Engineer: The binder covers a largely helical surface of a bacterial enoyl-CoA hydratase/isomerase, along with nearby loops.

Target sequence: MTTSNLLVECRDQVAHITINRPDAMNALNPATADELKRTIKELEKSVEAKAVVITGQGPKAFCAGGDVALMRTLGPIEARKVALGVAELFHTIESSPLVVIAAVNGYALGGGCELAMACDLRLAAEKAQLGQPEINLGILPGWGGTQRLPRLIGVSRAKKLIFTGERITAQQAMEFGLVDEVLPGDELLEAAHALAVTIAGKPQSAIRMIKQSIYHGMQMDLDRAIRYEAELFGMCFATKDKQEGMDAFFEKRPPKWQDC

Starting minibinder: LPRRKRMDYKKYFEFLDNAIDRVDKLGKRTGEEANKLFDSMAFIFELVLAVLRQMMDTHGADEAEEQRYRELEERIEEIKEEKRRRQ

Predicted structure:
């Protein structure tokens, strides 16, 4: 499943996707964005993956942004088209039945920060730095940063980071709620793998319902969101795993999930 | 990569049949509160139907299951059209 710009390996029902453009600081160009989208869609159909870890190849970067050399040549209509194409990738991540973990091994800047925010969870190496520096190029974060960042860390902190273009440390990112955990760099990938294995060991039909409930529920008023949650709760009761989980609980044995 | 095994969708369709019947009943009630609830529940039904679509896309479905899915899509559109005509 390895592509021109991605390394893809499955282990313990976890797919590890490594952005493999280290000489470009793992920048997210249109080809890499399309490869990521296609890879996630293929993994959704595979029994080999129940969770995904995304990271960057090499010691320096998770993803240090978009392809500035390309963007330098674009007019407004073309720039909008690129942004909508990246939005399709990020929607694919957020709506996927697979849980996607960003293992932020280094710089996650601009489009790289936006990619990390589109993932469900974020673990960071101690040396990692995150930020939205697009103001220094005369533009805004165009790949969802003005929307996802304030939702994760609050409006005021998001405005400060976006207005100034400043980078923050992994520890600051955790304090703000941008990343979930900070680890020594040499422990990051194993910690991300272990978290993914824990999630892969859960009933995947329920994981799908949880992910859908939170994703759409956060985009509607609370009353509609609770009614939506109730419908997805009912959908869980149509699964074989609901019956297995409750039977195993009363029989005091480990459940055997079928993910259906 | 090895493909996921097929799911049995019978209970999901039965649940959705119940849900769309509830939306249909709401559409026949009058008043501002009933209309607001109808709009909410029709929207919610369409989101839940999309979850079933995703399951069928990821695990596969046979032609009979695809036809049942299309019937639910058509039915929710008919219910919404009838509601508009009553107003």
């Amino acid at each position: 499943m390895t592509t021109s710009n991605l390394l893809v390996e499955c282990r313990d029902q976890v797919a590890h996707i490594t952005i493999n453009r280290p000489d470009a600081m793992n920048a997210l160009n249109p080809a890499t964005a399309d490869e990521l989208k296609r890879t996630i869609k293929e993994l959704e159909k595979s029994v080999e993956a129940k969770a995904v870890v995304i990271t960057g190849q090499g010691p320096k970067a998770f993803c240090a942004g978009g392809d500035v050399a390309l963007m330098r040549t674009l007019g407004p209509i073309e720039a909008r088209k690129v942004a909508l194409g990246v939005a399709e990738l990020f929607h694919t991540i957020e709506s996927s039945p697979l849980v996607v973990i960003a293992a932020v091994n280094g710089y996650a800047l601009g489009g790289g920060c936006e990619l990390a925010m589109a993932c469900d969870l974020r673990l960071a190496a101690e040396k990692a730095q995150l930020g939205q520096p697009e103001i220094n190029l005369g533009i805004l974060p165009g790949w969802g940063g003005t929307q996802r960042l304030p939702r994760l860390i609050g409006v005021s902190r998001a405005k400060k980071l976006i207005f100034t273009g400043e980078r923050i440390t992994a520890q600051q990112a955790m304090e703000f709620g941008l990343v979930d955990e900070v680890l020594p760099g040499d422990e990051l990938l194993e910690a991300a793998h272990a978290l993914a294995v824990t999630i892969a060991g859960k009933p995947q039909s329920a994981i799908r319902m949880i992910k859908q409930s939170i994703y759409h529920g956060m985009q509607m008023d609370l009353d509609r969101a609770i009614r939506y949650e109730a419908e997805l709760f009912g959908m869980c009761f149509a699964t074989k795993d609901k019956q297995e989980g409750m039977d195993a609980f009363f029989e005091k044995r480990p459940p055997k999930w079928q993910d259906c | 990569l090895p493909r996921r095994k097929r799911m049995d969708y019978k209970k999901y369709f039965e649940f959705l049949d119940n849900a769309i019947d509830r939306v249909d009943k709401l559409g026949k009630r009058t008043g501002e509160e009933a209309n607001k609830l109808f709009d909410s529940m029709a929207f919610i039904f369409e989101l839940v139907l999309a979850v079933l679509r995703q399951m069928m896309d990821t695990h596969g479905a046979d032609e009979a299951e695809e036809q049942r899915y299309r019937e639910l899509e058509e039915r929710i559109e008919e219910i919404k059209e009838e509601k508009r005509r009553r107003q």

How does it sit?

Analyst: Two binder helices lie across that surface, while its N-terminal loop follows target residues Glu44 to Ala49. All structures and binding outcomes here are computed estimates, not measurements.

Engineer: Each step modifies the best design so far. The first is F43L, in the second helix, where binder Phe43 grazes target Met220 and Arg224.

Analyst: Predicted affinity falls. Leucine brushes only Arg224, so lost coverage of Met220 may contribute.

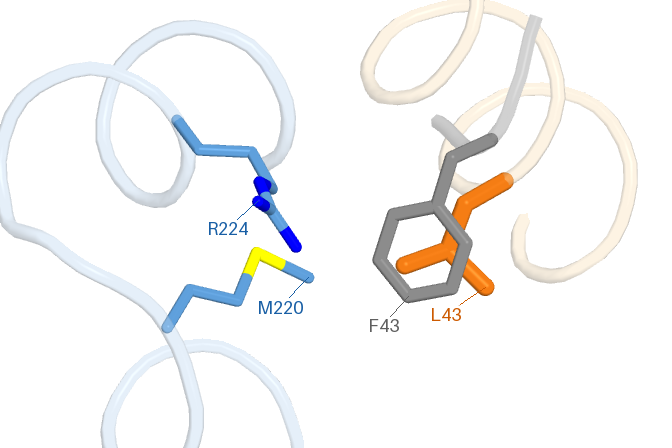
F43L near target Met220 and Arg224, with the old side chain gray, the new orange and target residues blue. Each close-up shows one of several predicted models, with close polar atoms joined by dashes; some don't hold up in repeat predictions, and the text doesn't count them.

Engineer: What about R4Q, F15I, V51R and T58N? Arg4 hydrogen-bonds to the target loop's backbone, Phe15 covers target Met235, Val51 meets target Met209, and Thr58 bonds to target Arg208.

Analyst: The variant badly underperforms in silico, with no reliable binding pose. Several anchors change together, so blame cannot be assigned.

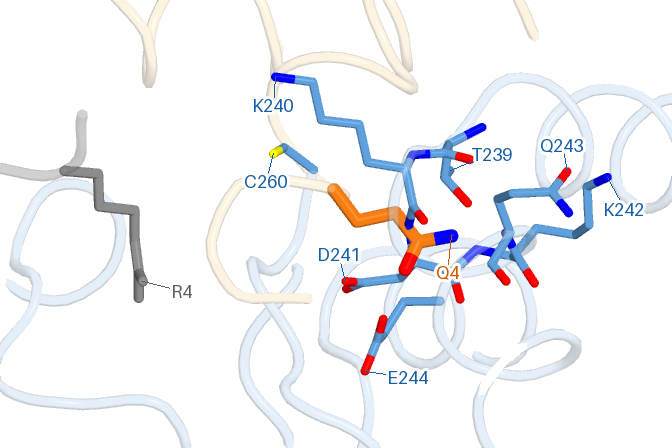
R4Q, overlaid on the earlier pose, with target Thr239 to Glu244 and Cys260.

Engineer: Next is M7I. Met7, in the binder's loop, rests against target Cys260.

Analyst: Predicted affinity rises, and Ile7 is carried forward. It touches the same cysteine, so contacts don't explain the gain. A less flexible, branched side chain may steady the loop.

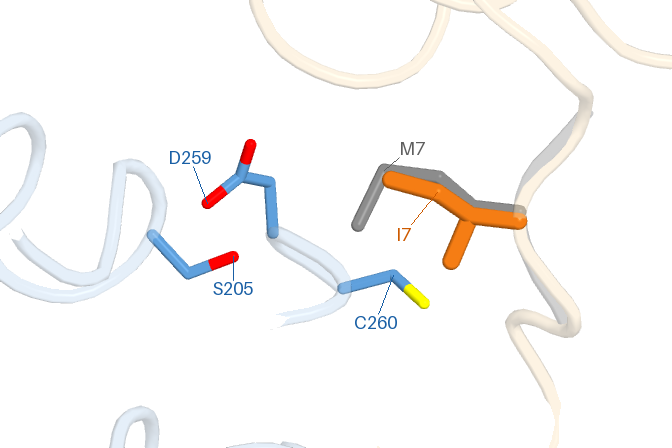
M7I with target Ser205, Asp259 and Cys260.

Engineer: And L1I, Y12D, F15G and L47A? Leu1 touches target Ser46, Tyr12 and Phe15 flank target Met235, and Leu47 meets target His216 and Tyr228.

Analyst: Predicted affinity falls steeply, and the placement becomes uncertain. Stripping large side chains from both helices probably removes too much hydrophobic contact.

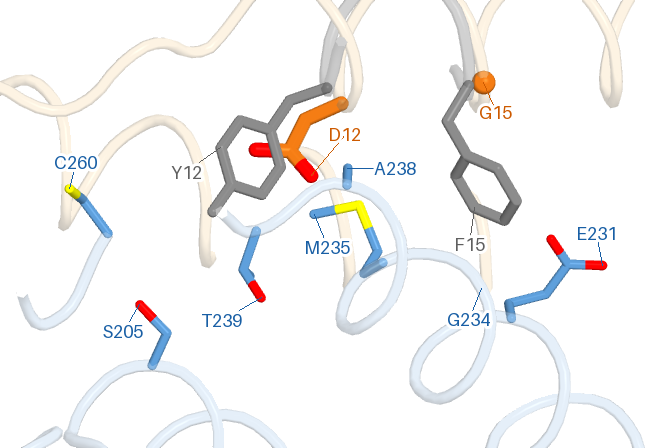
Y12D and F15G, overlaid on the earlier pose, around target Glu231, Met235 and Ala238.

Engineer: Consider L1K, R4M, L37H and F43W. Leu1 and Arg4 hold the target loop, Leu37 skims target Arg227, and Phe43 now leans on target Met220.

Analyst: This underperforms in silico by a wide margin. His37 and Trp43 keep similar contacts, but Lys1 finds no stable partner, and the hydrogen bonds from binder positions 2 and 4 vanish. Loosening of the loop is a likely cause.

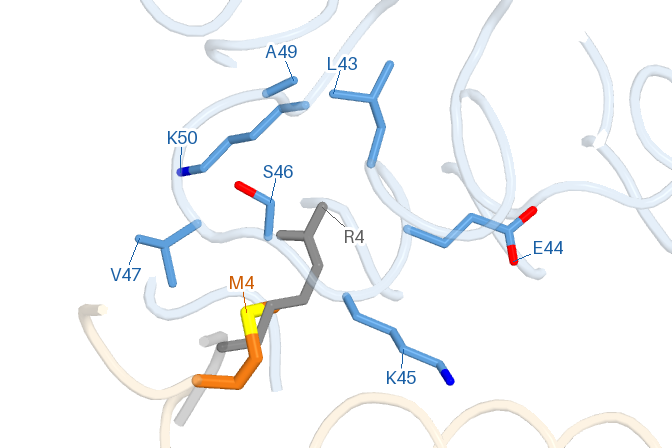
R4M beside target Glu44, Lys45, Ser46 and Ala49.

Engineer: What does H59Y do? His59, in the second helix, only brushes target Arg208 and Asp259.

Analyst: Predicted affinity falls sharply. Tyrosine bonds to the Asp259 backbone, but binder Thr58 loses target Glu44 and Arg208, and binder Pro2 loses its bond to target Ser46. The larger ring may displace more useful contacts than it adds.

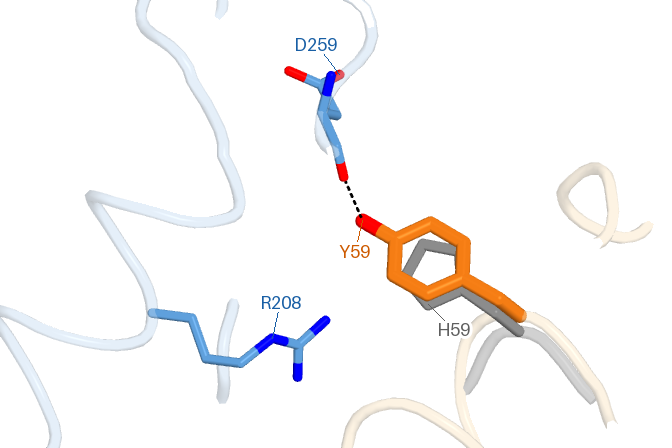
H59Y with target Arg208 and Asp259.

Engineer: Then come L1R, R3E, T58S and H59W. Leu1 touches target Ser46, Arg3 lies against target Lys45, and Thr58 and His59 adjoin target Arg208.

Analyst: Predicted affinity falls a long way. Trp59 rests on target Asp259, but Ser58 hardly reaches Arg208 and the binder's loop sheds hydrogen bonds. Bulk at 59 is suspect again, though not isolated here.

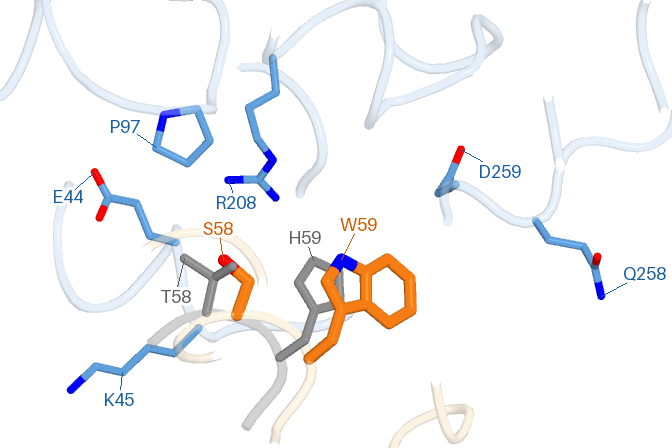
T58S and H59W near target Glu44, Arg208 and Asp259.

Engineer: How about L1M, I7M, K11N and F15H? The old residues contact target Ser46, Cys260, Ala238 and the Glu231–Met235 stretch, respectively.

Analyst: The combination heavily underperforms in silico, although Met1 gains contacts and His15 hydrogen-bonds to target Glu231. Undoing Ile7 and putting a polar ring against Met235 could both cost something.

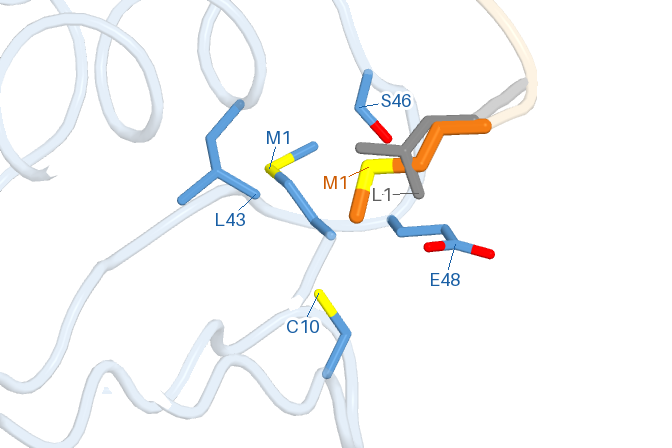
L1M with target Met1, Leu43 and Ser46.

Engineer: Take S40D. Ser40, in the second helix, sits against target Arg224.

Analyst: Predicted affinity is essentially unchanged, so it isn't kept. Aspartate forms a salt bridge with Arg224, perhaps offset by repulsion from target Asp223.

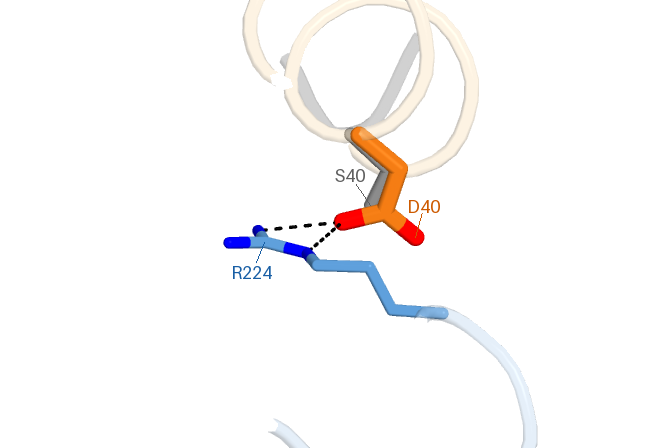
S40D beside target Arg224.

Engineer: And P2K? Pro2 makes backbone bonds to target Ser46 and Val47, and touches target Glu48.

Analyst: Predicted affinity holds about level, and proline stays. Lysine loses the Glu48 contact but preserves the bonds, suggesting that the backbone matters most here.

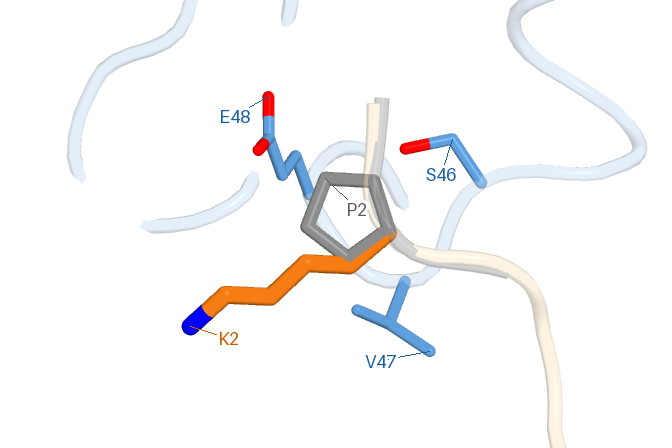
P2K with target Ser46, Val47 and Glu48.

Engineer: Now I7M, Y12F, I44T and T58D. Ile7 meets target Cys260, Tyr12 target Met235, Ile44 target Arg224, Arg227 and Tyr228, and Thr58 target Glu44 and Arg208.

Analyst: It underperforms in silico. Phe12 retains its partners, but Thr44 loses both arginines, and Asp58 gains a salt bridge to Arg208 while crowding the acidic Glu44. Those changes, or the return of Met7, could be responsible.

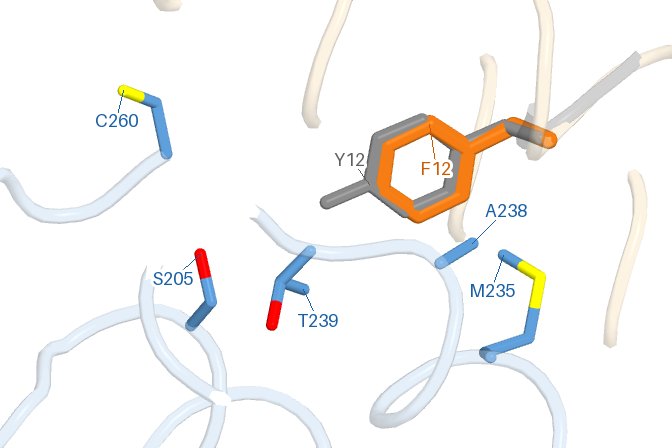
Y12F with target Met235, Ala238 and Thr239.

Engineer: What of R4K, F15W, A19E and D57P? Arg4 grips the target loop and Phe15 covers target Met235, while Ala19 and Asp57 graze target Glu231 and Lys45, respectively.

Analyst: Predicted affinity falls dramatically, leaving no trustworthy pose. Proline may disrupt the second helix and Glu19 may repel Glu231, but the effects cannot be separated.

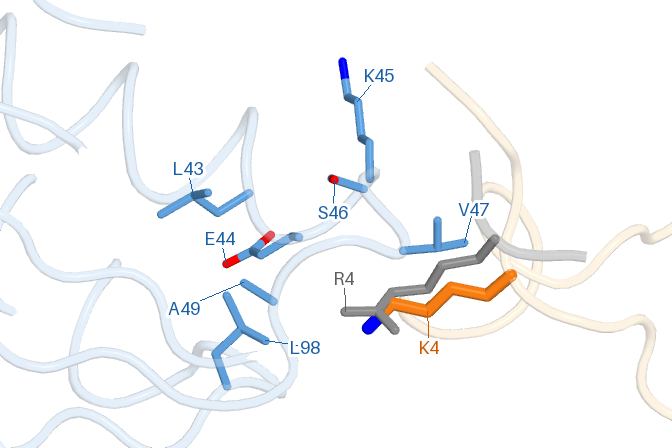
R4K with target Glu44, Lys45, Ser46 and Ala49.

Engineer: Another step combines I20L, S40D, F43V and V48L. Ile20 has no lasting target contact, Ser40 touches target Arg224, Phe43 target Met220, and Val48 target Tyr228, Glu231 and Met235.

Analyst: It outperforms the best design so far in silico, and all four are carried forward. Leu48 reaches target Leu232, Val43 shifts onto Arg224, and Asp40 bridges to that arginine despite nearby target Asp221 and Asp223. Binder Leu37 and Met41 also gain contacts. The helix may seat better, but no single replacement earns the credit, and S40D alone is neutral.

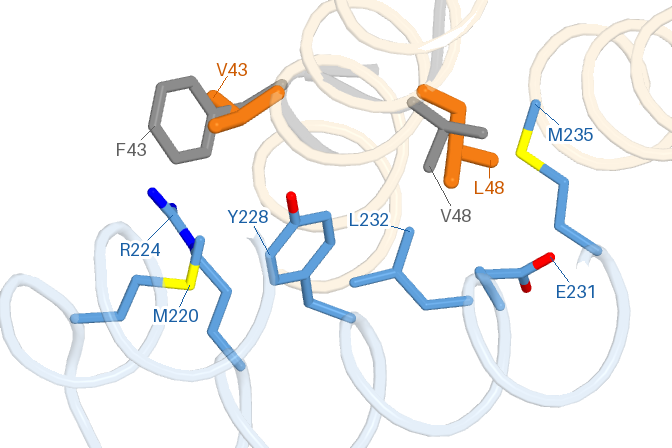
V48L and F43V among target Met220, Arg224, Tyr228 and Leu232.

Engineer: From there, what about R3K, Y12R, V43A and D57S? Arg3 now pairs with target Glu42, Tyr12 covers target Met235, Ala238 and Thr239, Val43 meets target Arg224, and Asp57 skims target Lys45.

Analyst: Predicted affinity falls severely. The Glu42 salt bridge disappears, Arg12 makes only glancing contacts, and Ala43 loses touch. These losses probably add up.

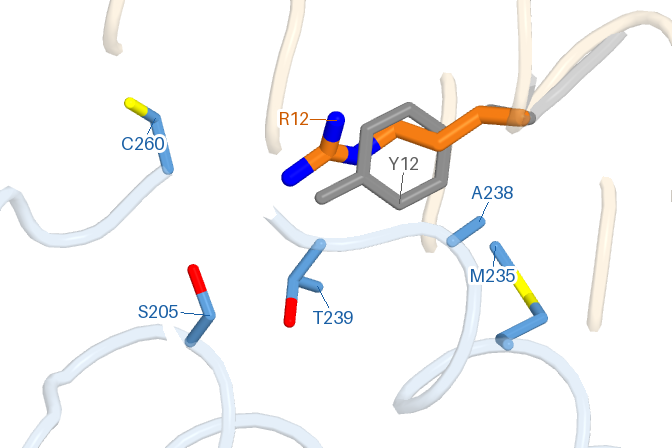
Y12R near target Met235, Ala238 and Thr239.

Engineer: And L47G? Leu47, midway along the second helix, nestles against target His216 and Tyr228.

Analyst: That alone greatly underperforms in silico. Glycine scarcely reaches Tyr228, and binder Thr58 loses target Glu44 and Arg208. It likely both leaves a cavity and destabilizes the helix.

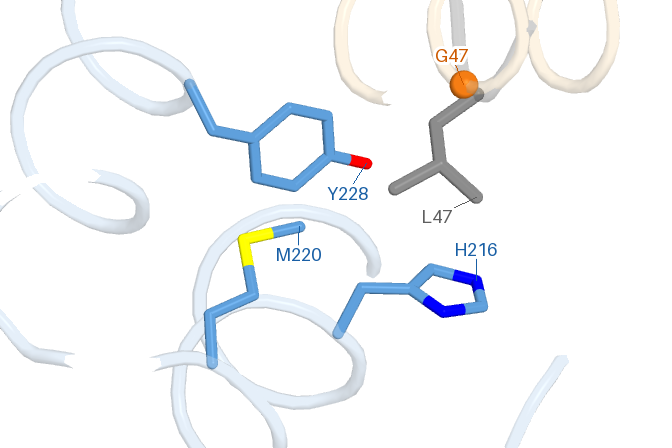
L47G with target His216, Met220 and Tyr228.

Engineer: Which design is best overall?

Analyst: The one carrying M7I, I20L, S40D, F43V and V48L. It far outperforms the start in silico, with a confidently modelled interface.

Final sequence: LPRRKRIDYKKYFEFLDNALDRVDKLGKRTGEEANKLFDDMAVIFELLLAVLRQMMDTHGADEAEEQRYRELEERIEEIKEEKRRRQ

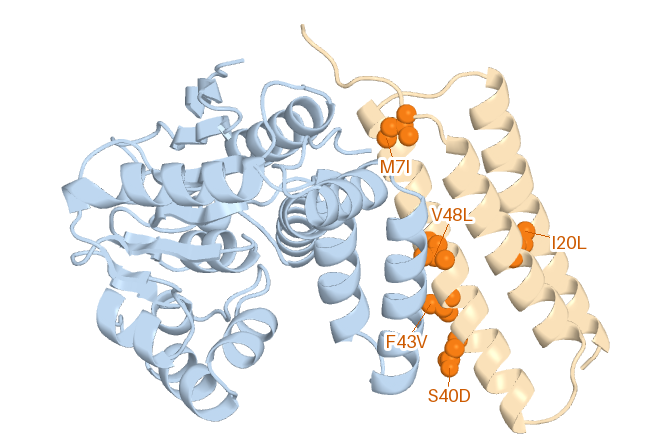
The final complex, with the target pale blue, the binder pale orange and side chains differing from the start as orange spheres.

Engineer: So what does this target want?

Analyst: The predictions favor a hydrophobic core of contacts held by polar anchors. Single replacements support leucine at binder position 47, against target His216 and Tyr228, and isoleucine over methionine at 7. Combined replacements suggest aromatic rings at 12 and 15 around target Met235, and aliphatic side chains at 43, 44, 48 and 51. The modelled anchors are binder Arg3 to target Glu42, the binder's position 2 backbone and Arg4 along the target loop, and binder Gln54 and Thr58 to target Arg208.

The predictions disfavor glycine at 47, larger rings at 59 and stripping several anchors at once. They also give little reward to a new hydrogen bond or salt bridge that displaces existing contacts or brings like charges together.